A tryptophan on a loop of the damage-inducible protein DinB marked the site for this nanobody. Around it lay aromatic side chains from helices and a strand, with a group of histidines and aspartates nearby.

The DinB target sequence was: MINQSLLPELKHEAASTRKMLERVPFDKWSWKPHEKSMSLGDLATHVADLVNWTAFTIGTDEINWAEFKYNPPVPNSTEDLVAIAQKNEDASIAAMEAASDAQLMQPWTMRNGEAVFFTMPRVAVIRTFAMNHLVHHRGQLSVYLRLLGVPVPGMYGPTADES

The starting nanobody sequence was: QVQLQESGGGLVQPGGSLRLSCAASGFDVIKYIMSWVRQAPGEGREWVSFIIPGDDTPYYADSVKGRFTIARDNVKNTLYLLMDSLKSDDTAVYYCAKVGSFSGKGNGSYWGQGTQVTVSS

Modelled complex:
């Protein structure tokens, strides 16, 4: 079953993401490494929101940005940020646990009104936009933490701060 | 209020280059999926490129891949489309769009008024 191969990875990556988000210094929320960069707070919030993409992809047939309405929670602390990520992790694990092979192989569409960006199987969307993008932006966040002098947690191996 | 203003279109020879600009106000471009969409005479709107929030992961339609580059400047709050190796099939009105964001409060997408690109020998 497809979900049996994906669940251990999802659990590991979501837990690793929470470890990273726990280190985000809320007093540096507006800090940027460069004037053209996203702020620490915006990047961290984006990372926390990406954890939900697995649940969203399984629970829908499409996203149509022309009609999409979303009012995300705004973190008031690092604890709030981690709680958002935890809620998203729980939703994504539950959705993957319940997902059949048929559901994961069904087409899913990203569009902006009539402009279709892509249609592909849910499993491919989860791989590309939920898992790969999460890992990519989480990697960016580790660099932010290093630049701020914050200890960087271990992800796939030791860091200078953790073994 | 959300506003988008495209500029930089014009007449260019095949093989030529143009840079389109989209000045945004009323929101921060870094927080949203931003897109270029084009419409040739008598045709529907075709997506050209979009860029994801954060470190600007770009996506391109197959028809422009390798020739066009999407970029943004978060200080100027401006989206760009760098168009190289232009072909007659690229002739269209080009629109900038604020598409959406999981991280932002959203009530649909917004479009600019467009800028004309004409590729003619």
């Amino acid at each position: 079953m497809i979900n049996q191969s994906l669940l251990p990875e999802l659990k590991h990556e979501a837990a690793s993401t929470r470890k990273m988000l726990e280190r985000v210094p809320f007093d540096k929320w507006s800090w940027k490494p460069h004037e053209k960069s996203m702020s620490l707070g915006d990047l961290a919030t984006h990372v926390a929101d990406l954890v939900n993409w697995t649940a969203f992809t399984i629970g829908t047939d499409e996203i149509n940005w022309a009609e999409f309405k979303y009012n995300p929670p705004v973190p008031n602390s690092t604890e709030d940020l981690v709680a958002i990520a935890q809620k998203n992790e729980d939703a994504s694990i539950a959705a993957m646990e319940a997902a059949s092979d048929a559901q994961l192989m069904q087409p899913w569409t990203m569009r902006n009104g009539e402009a279709v960006f892509f249609t592909m199987p849910r499993v491919a969307v989860i791989r590309t936009f939920a898992m790969n993008h999460l890992v990519h932006h989480r990697g960016q966040l580790s660099v932010y933490l290093r630049l701020l002098g914050v200890p960087v947690p271990g992800m796939y191996g030791p860091t200078a701060d953790e073994s | 209020q959300v506003q988008l203003q495209e500029s930089g279109g014009g007449l260019v020879q095949p093989g030529g280059s143009l840079r389109l600009s989209c000045a945004a106000s009323g929101f921060d471009v870094i927080k949203y999926i931003m897109s270029w969409v084009r419409q040739a005479p008598g045709e529907g709107r075709e997506w050209v490129s979009f860029i994801i929030p954060g470190d600007d992961t770009p996506y391109y339609a197959d028809s422009v891949k390798g020739r066009f580059t999407i970029a943004r400047d978060n200080v100027k709050n401006t989206l760009y489309l760098l168009m190289d190796s232009l072909k007659s099939d690229d002739t269209a009105v080009y629109y900038c769009a604020k598409v959406g964001s999981f991280s932002g409060k959203g009530n649909g997408s917004y479009w600019g008024q467009g800028t004309q690109v004409t590729v003619s020998s």

All structures and outcomes described here came from computation, and none was measured in the laboratory. Residues are numbered sequentially along each chain, without an antibody numbering scheme.

At the start, the binder's I33 and V99 rested against that tryptophan, target W65, while its W47, F50 and V99 met target F117. CDR3 formed backbone hydrogen bonds with target F68 and Y70, and CDR1 paired K31 with target D42. Each design was built on the current lead, initially this starting sequence, and compared with it.

The first design, D55Y+G108A, gave a large predicted loss. In CDR2, D55 had only grazed target H136, H137 and Q140, while G108 in CDR3 had shared a backbone hydrogen bond with target F68. The double mutant could not be placed reliably on DinB, and this design alone could not apportion the blame.

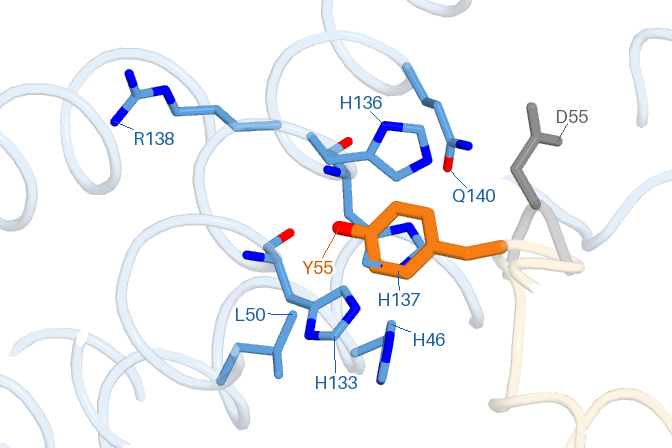
D55Y overlaid on the earlier pose near target H136, H137 and Q140, with the old side chain gray, the new one orange and target residues blue. Each close-up shows one of several predicted models, with close polar atoms joined by dashes; some don't hold up in repeat predictions, and the text doesn't count them.

With F50D in CDR2, predicted binding was much weaker. The phenylalanine had lain against target F117, and the mutant had no dependable pose. Aspartate probably failed because it removed a nonpolar contact and put a charge where shedding water would be costly.

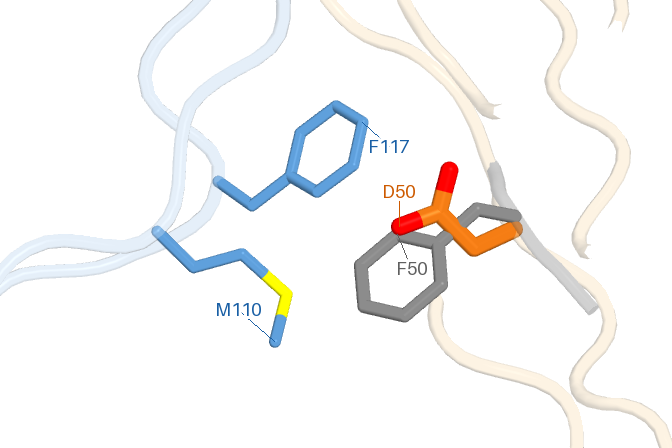
F50D overlaid on the earlier pose, beside target M110 and F117.

S103H in CDR3 was inferior by the score. The serine had made a hydrogen bond to target D49, whereas the histidine variant's placement was uncertain. Histidine can also form hydrogen bonds, so its larger size or different geometry was the likelier problem.

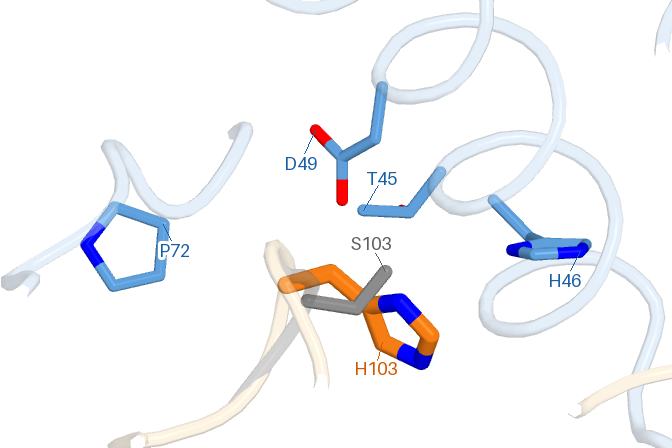
S103H with target T45, H46, D49 and P72.

Predicted affinity fell sharply with S101D+G104S. Both CDR3 positions had made only slight contact, S101 with target W65 and G104 with target Y70 and P72, and no convincing complex emerged for the mutant. A charge near aromatic rings or the loss of glycine's flexibility could have been responsible, but the two were not separated.

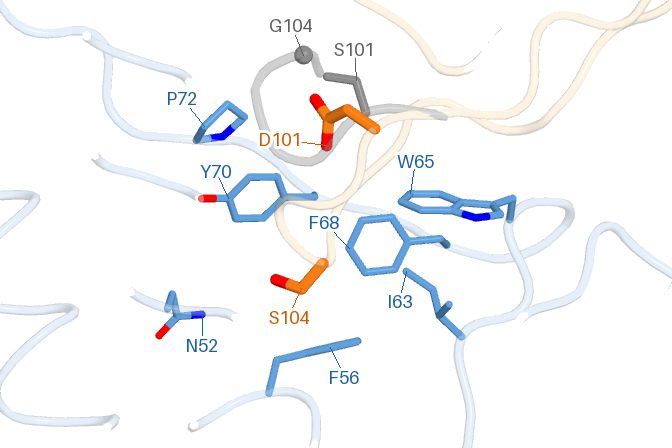
S101D+G104S overlaid on the earlier pose, near target W65, F68, Y70 and P72.

D55Y on its own was predicted to be very harmful. Again the light contact with target H136, H137 and Q140 gave way to an unreliable pose, so this mutation needed no help from G108A to cause a large loss. That polar patch may have suited a small acid while leaving too little room for a tyrosine ring.

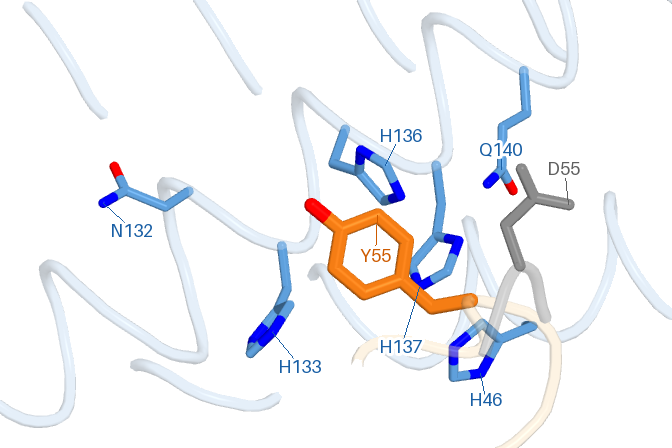
D55Y overlaid on the earlier pose, among target H133, H136, H137 and Q140.

V99L in CDR3 brought a predicted gain and became the current lead. Leucine touched the same target residues as valine, namely W65, N112 and F117, and binder N107 gained a backbone hydrogen bond with target F68. One extra carbon plausibly filled the space between the aromatic side chains more snugly.

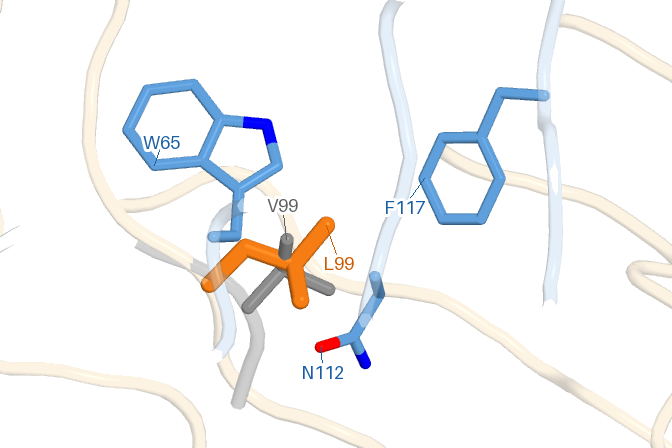
V99L with target W65, N112 and F117.

Predicted binding was weaker after I33L in CDR1. Both isomers leaned on target W65, so the contacts did not explain the difference. Isoleucine branches closer to the backbone than leucine, and that shape may have fitted the ring better.

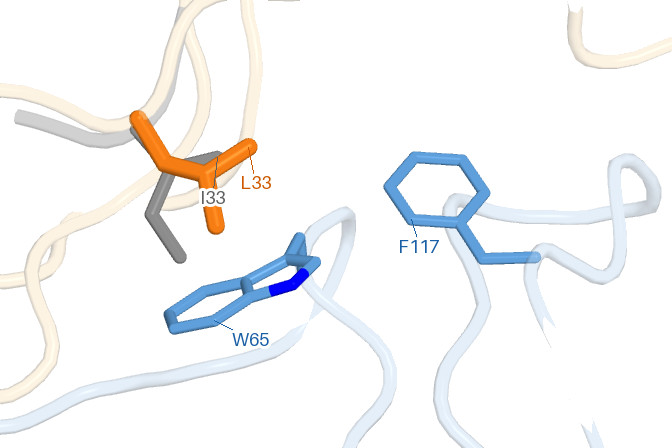
I33L beside target W65 and F117.

S109Y, near the end of CDR3, was far inferior by the score. In the lead, S109 hydrogen-bonded to target N112 and also paired its backbone with that of target W65. With tyrosine there was no trustworthy pose. Its hydroxyl sits much farther from the backbone, and the ring probably could not fit where serine had approached so closely.

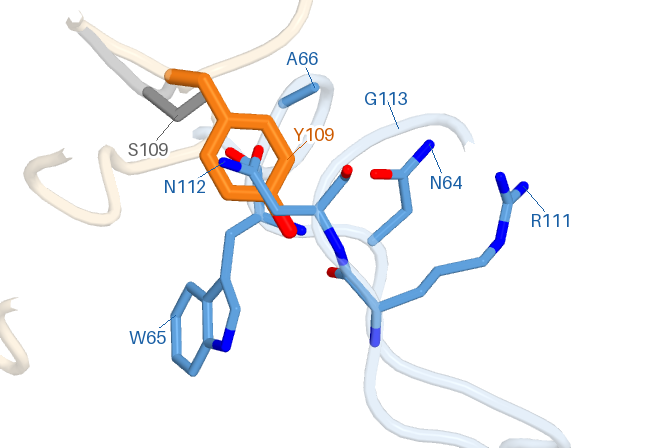
S109Y overlaid on the earlier pose, near target W65, A66 and N112.

S101Y produced a large predicted loss. Although the serine had merely brushed target W65, replacing it left the binder without a well-defined placement. A residue with few contacts does not necessarily have free space around it, and this one may have needed to stay small for CDR3 to hold its shape.

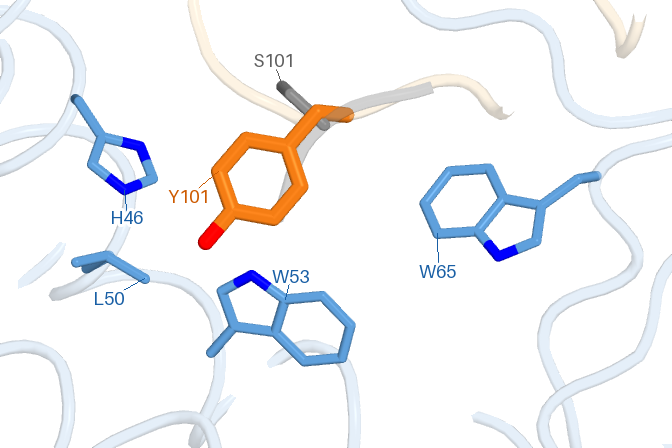
S101Y with target H46, L50, W53 and W65.

With G104F, predicted affinity rose, and the mutation joined V99L in the current lead. Glycine had skimmed target W53, F68 and Y70, whereas phenylalanine settled against D42 and T45 on a target helix. Elsewhere, binder V37 reached target A115, binder F50 reached target M110, and the backbone of binder P53 bonded to target H137. In exchange, binder F102 left target M110 and F129, and binder K105 left target P72. The benefit probably reflected both the ring's new packing and this wider adjustment.

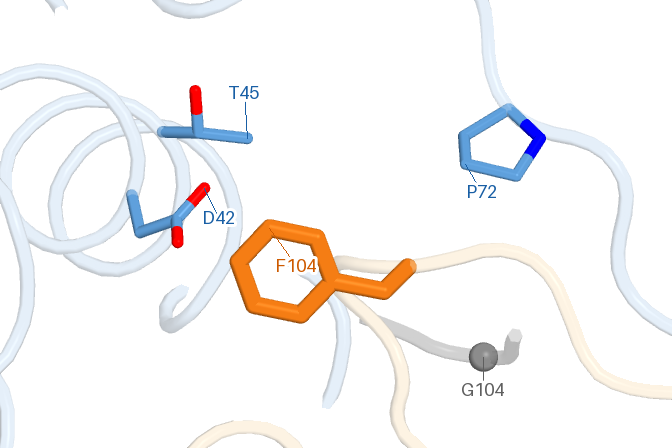
G104F near target D42, T45 and P72, with the old binder overlaid on the new pose.

I52M+S103G made predicted binding stronger, and both mutations were carried forward. In CDR2, isoleucine had touched only target H133, while the longer, flexible methionine also reached target W53 and F129. Binder S103, by then bonded to target H46, gave way to a glycine whose backbone bonded to target D49. Binder D55 lost its contact with target H136. Better nonpolar filling and an easier CDR3 turn were both plausible, but neither mutation was tested alone.

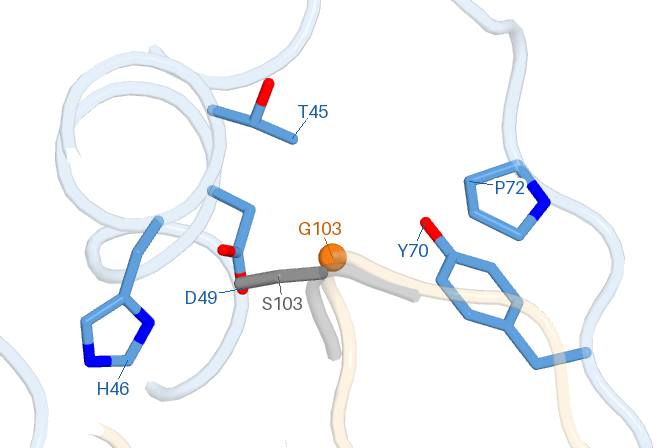
S103G with target T45, H46, D49, Y70 and P72.

G106D in CDR3 left predicted affinity essentially unchanged and was not kept. Glycine's backbone hydrogen bond with target Y70 disappeared, and aspartate found no lasting partner. The backbone bonds from binder F102 to target Y70 and from binder G108 to target F68 also went. However, binder N107 moved from target K69 to lie against target Y70 and bond to its backbone, which may have compensated.

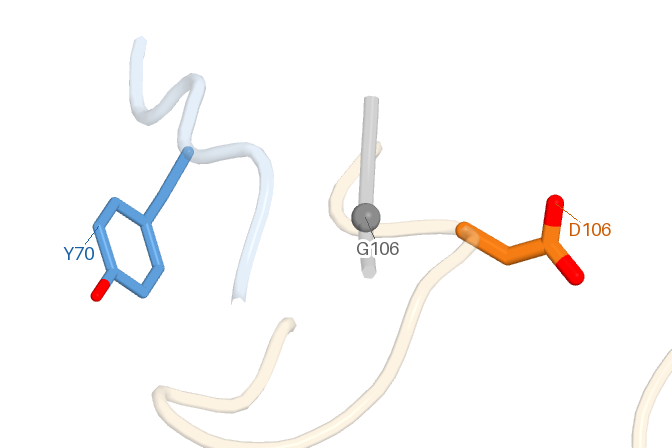
G106D beside target Y70.

G108A alone was predicted to be harmless but no better, so the lead kept its glycine. The backbone bond to target F68 was lost, as were those from binder P53 and F102 to target H137 and Y70. Meanwhile binder F104 gained target H46, and binder K105 traded target N71 for P72 and V74. This stretch of CDR3 seemed able to exchange contacts at little cost. The result also pointed to D55Y as the trouble in the first design, although the lead had changed since then.

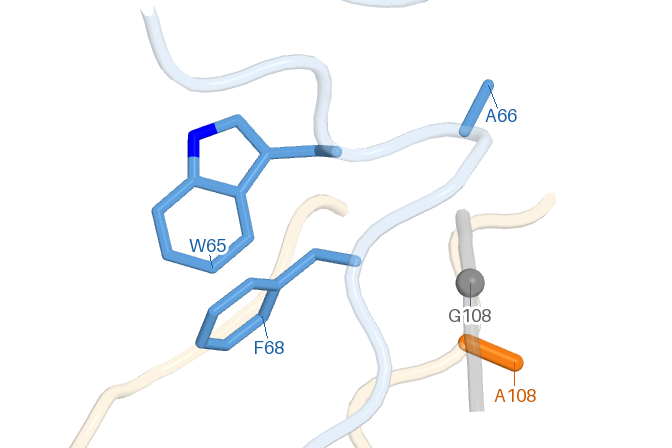
G108A with target W65, A66 and F68.

D56G in CDR2 was about equal by the score, and the lead stayed as it was. Aspartate had hydrogen-bonded to target H136, while glycine made only faint contact with target H137. Such a bond can be worth little overall when water serves both partners nearly as well.

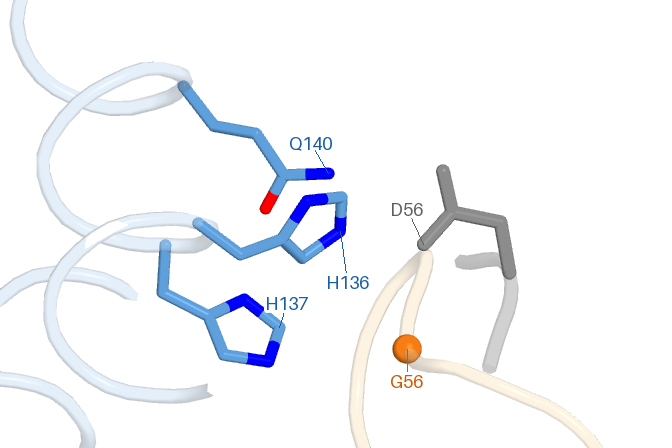
D56G near target H136, H137 and Q140.

F102V in CDR3 was predicted to be harmful. The ring had nestled among target N52, W53, F56, I63 and F68, with a backbone bond to target Y70. Valine instead touched target H46 and L50 and bonded through its backbone to target W53. Binder M52, P53 and N74 also lost their respective contacts with target W53, H137 and S37. The smaller side chain apparently could not span the aromatic pocket, and the interface shifted.

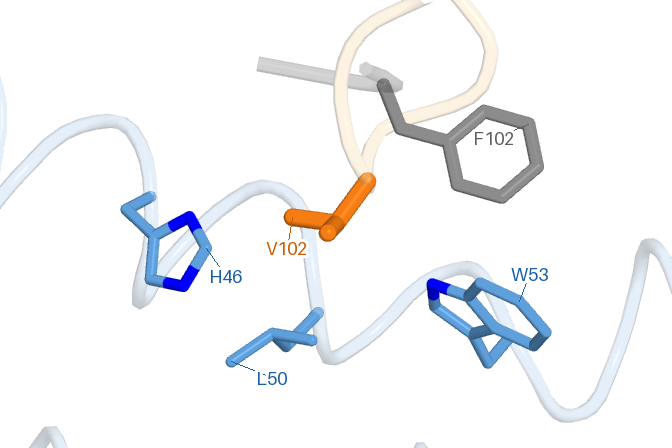
F102V near target H46, L50 and W53, with the old binder overlaid on the new pose.

Predicted affinity fell with M52W+G100M. Tryptophan kept methionine's partners and added target M110 and a hydrogen bond to target H133. In CDR3, G100 had scarcely met target W65, whereas M100 lay against target W65, F68 and Y70. Binder F102 also gained target D49. Yet binder F50 lost target M110 and F118, and binder N74 lost its bond to target S37. The added bulk may have displaced more useful contacts, though neither mutation could be singled out.

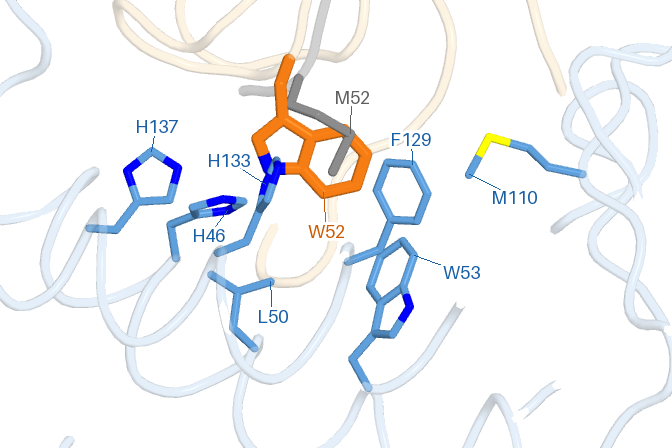
M52W among target W53, M110, F129 and H133.

F104S made predicted binding much weaker. Serine gave up the packing on target D42 and T45 and only grazed target Y70 and P72, much as the starting glycine had. Binder F102 gained target D49, but binder W47, M52 and P53 lost interactions with target F117, W53 and H137, respectively. This supported the idea that the ring at 104 helped seat the whole binder.

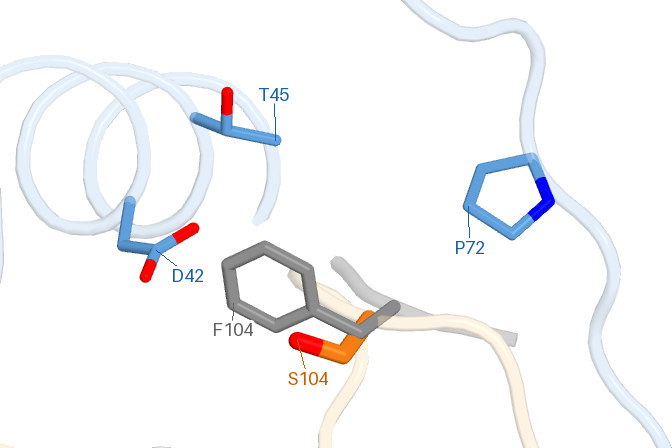
F104S with target D42, T45 and P72.

The best design overall was I52M+V99L+S103G+G104F, which was far superior to the start by the score and had a confidently predicted interface.

Its sequence was: QVQLQESGGGLVQPGGSLRLSCAASGFDVIKYIMSWVRQAPGEGREWVSFIMPGDDTPYYADSVKGRFTIARDNVKNTLYLLMDSLKSDDTAVYYCAKLGSFGFKGNGSYWGQGTQVTVSS

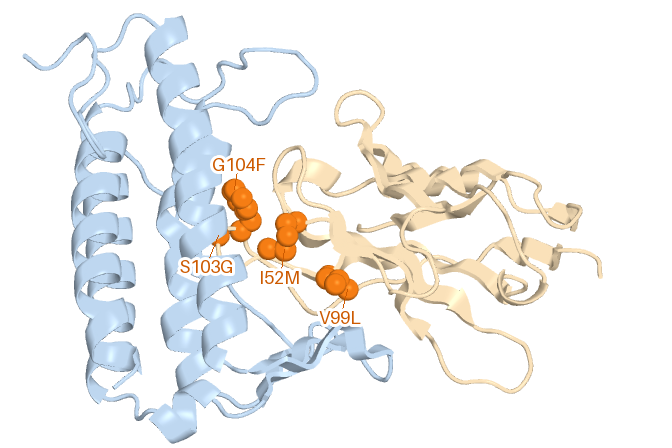
The final complex, with DinB pale blue, the nanobody pale orange and the side chains changed by I52M+V99L+S103G+G104F as orange spheres.

The predictions favored a binder that met DinB with well-fitted nonpolar side chains. That meant phenylalanine at 50 against target F117, at 102 in the pocket around target W53 and F68, and at 104 over target D42 and T45. Beside target W65, they preferred leucine at 99 and isoleucine at 33. Methionine at 52, reaching target W53, F129 and H133, was favored together with glycine at 103. Small polar residues were best retained at binder D55, S101 and S109, while positions 56, 106 and 108 each tolerated the one replacement tried. The predictions argued against tyrosine at 55, 101 or 109, histidine at 103, an acid at 50, smaller side chains at 102 or 104, and extra bulk at 52 and 100 together.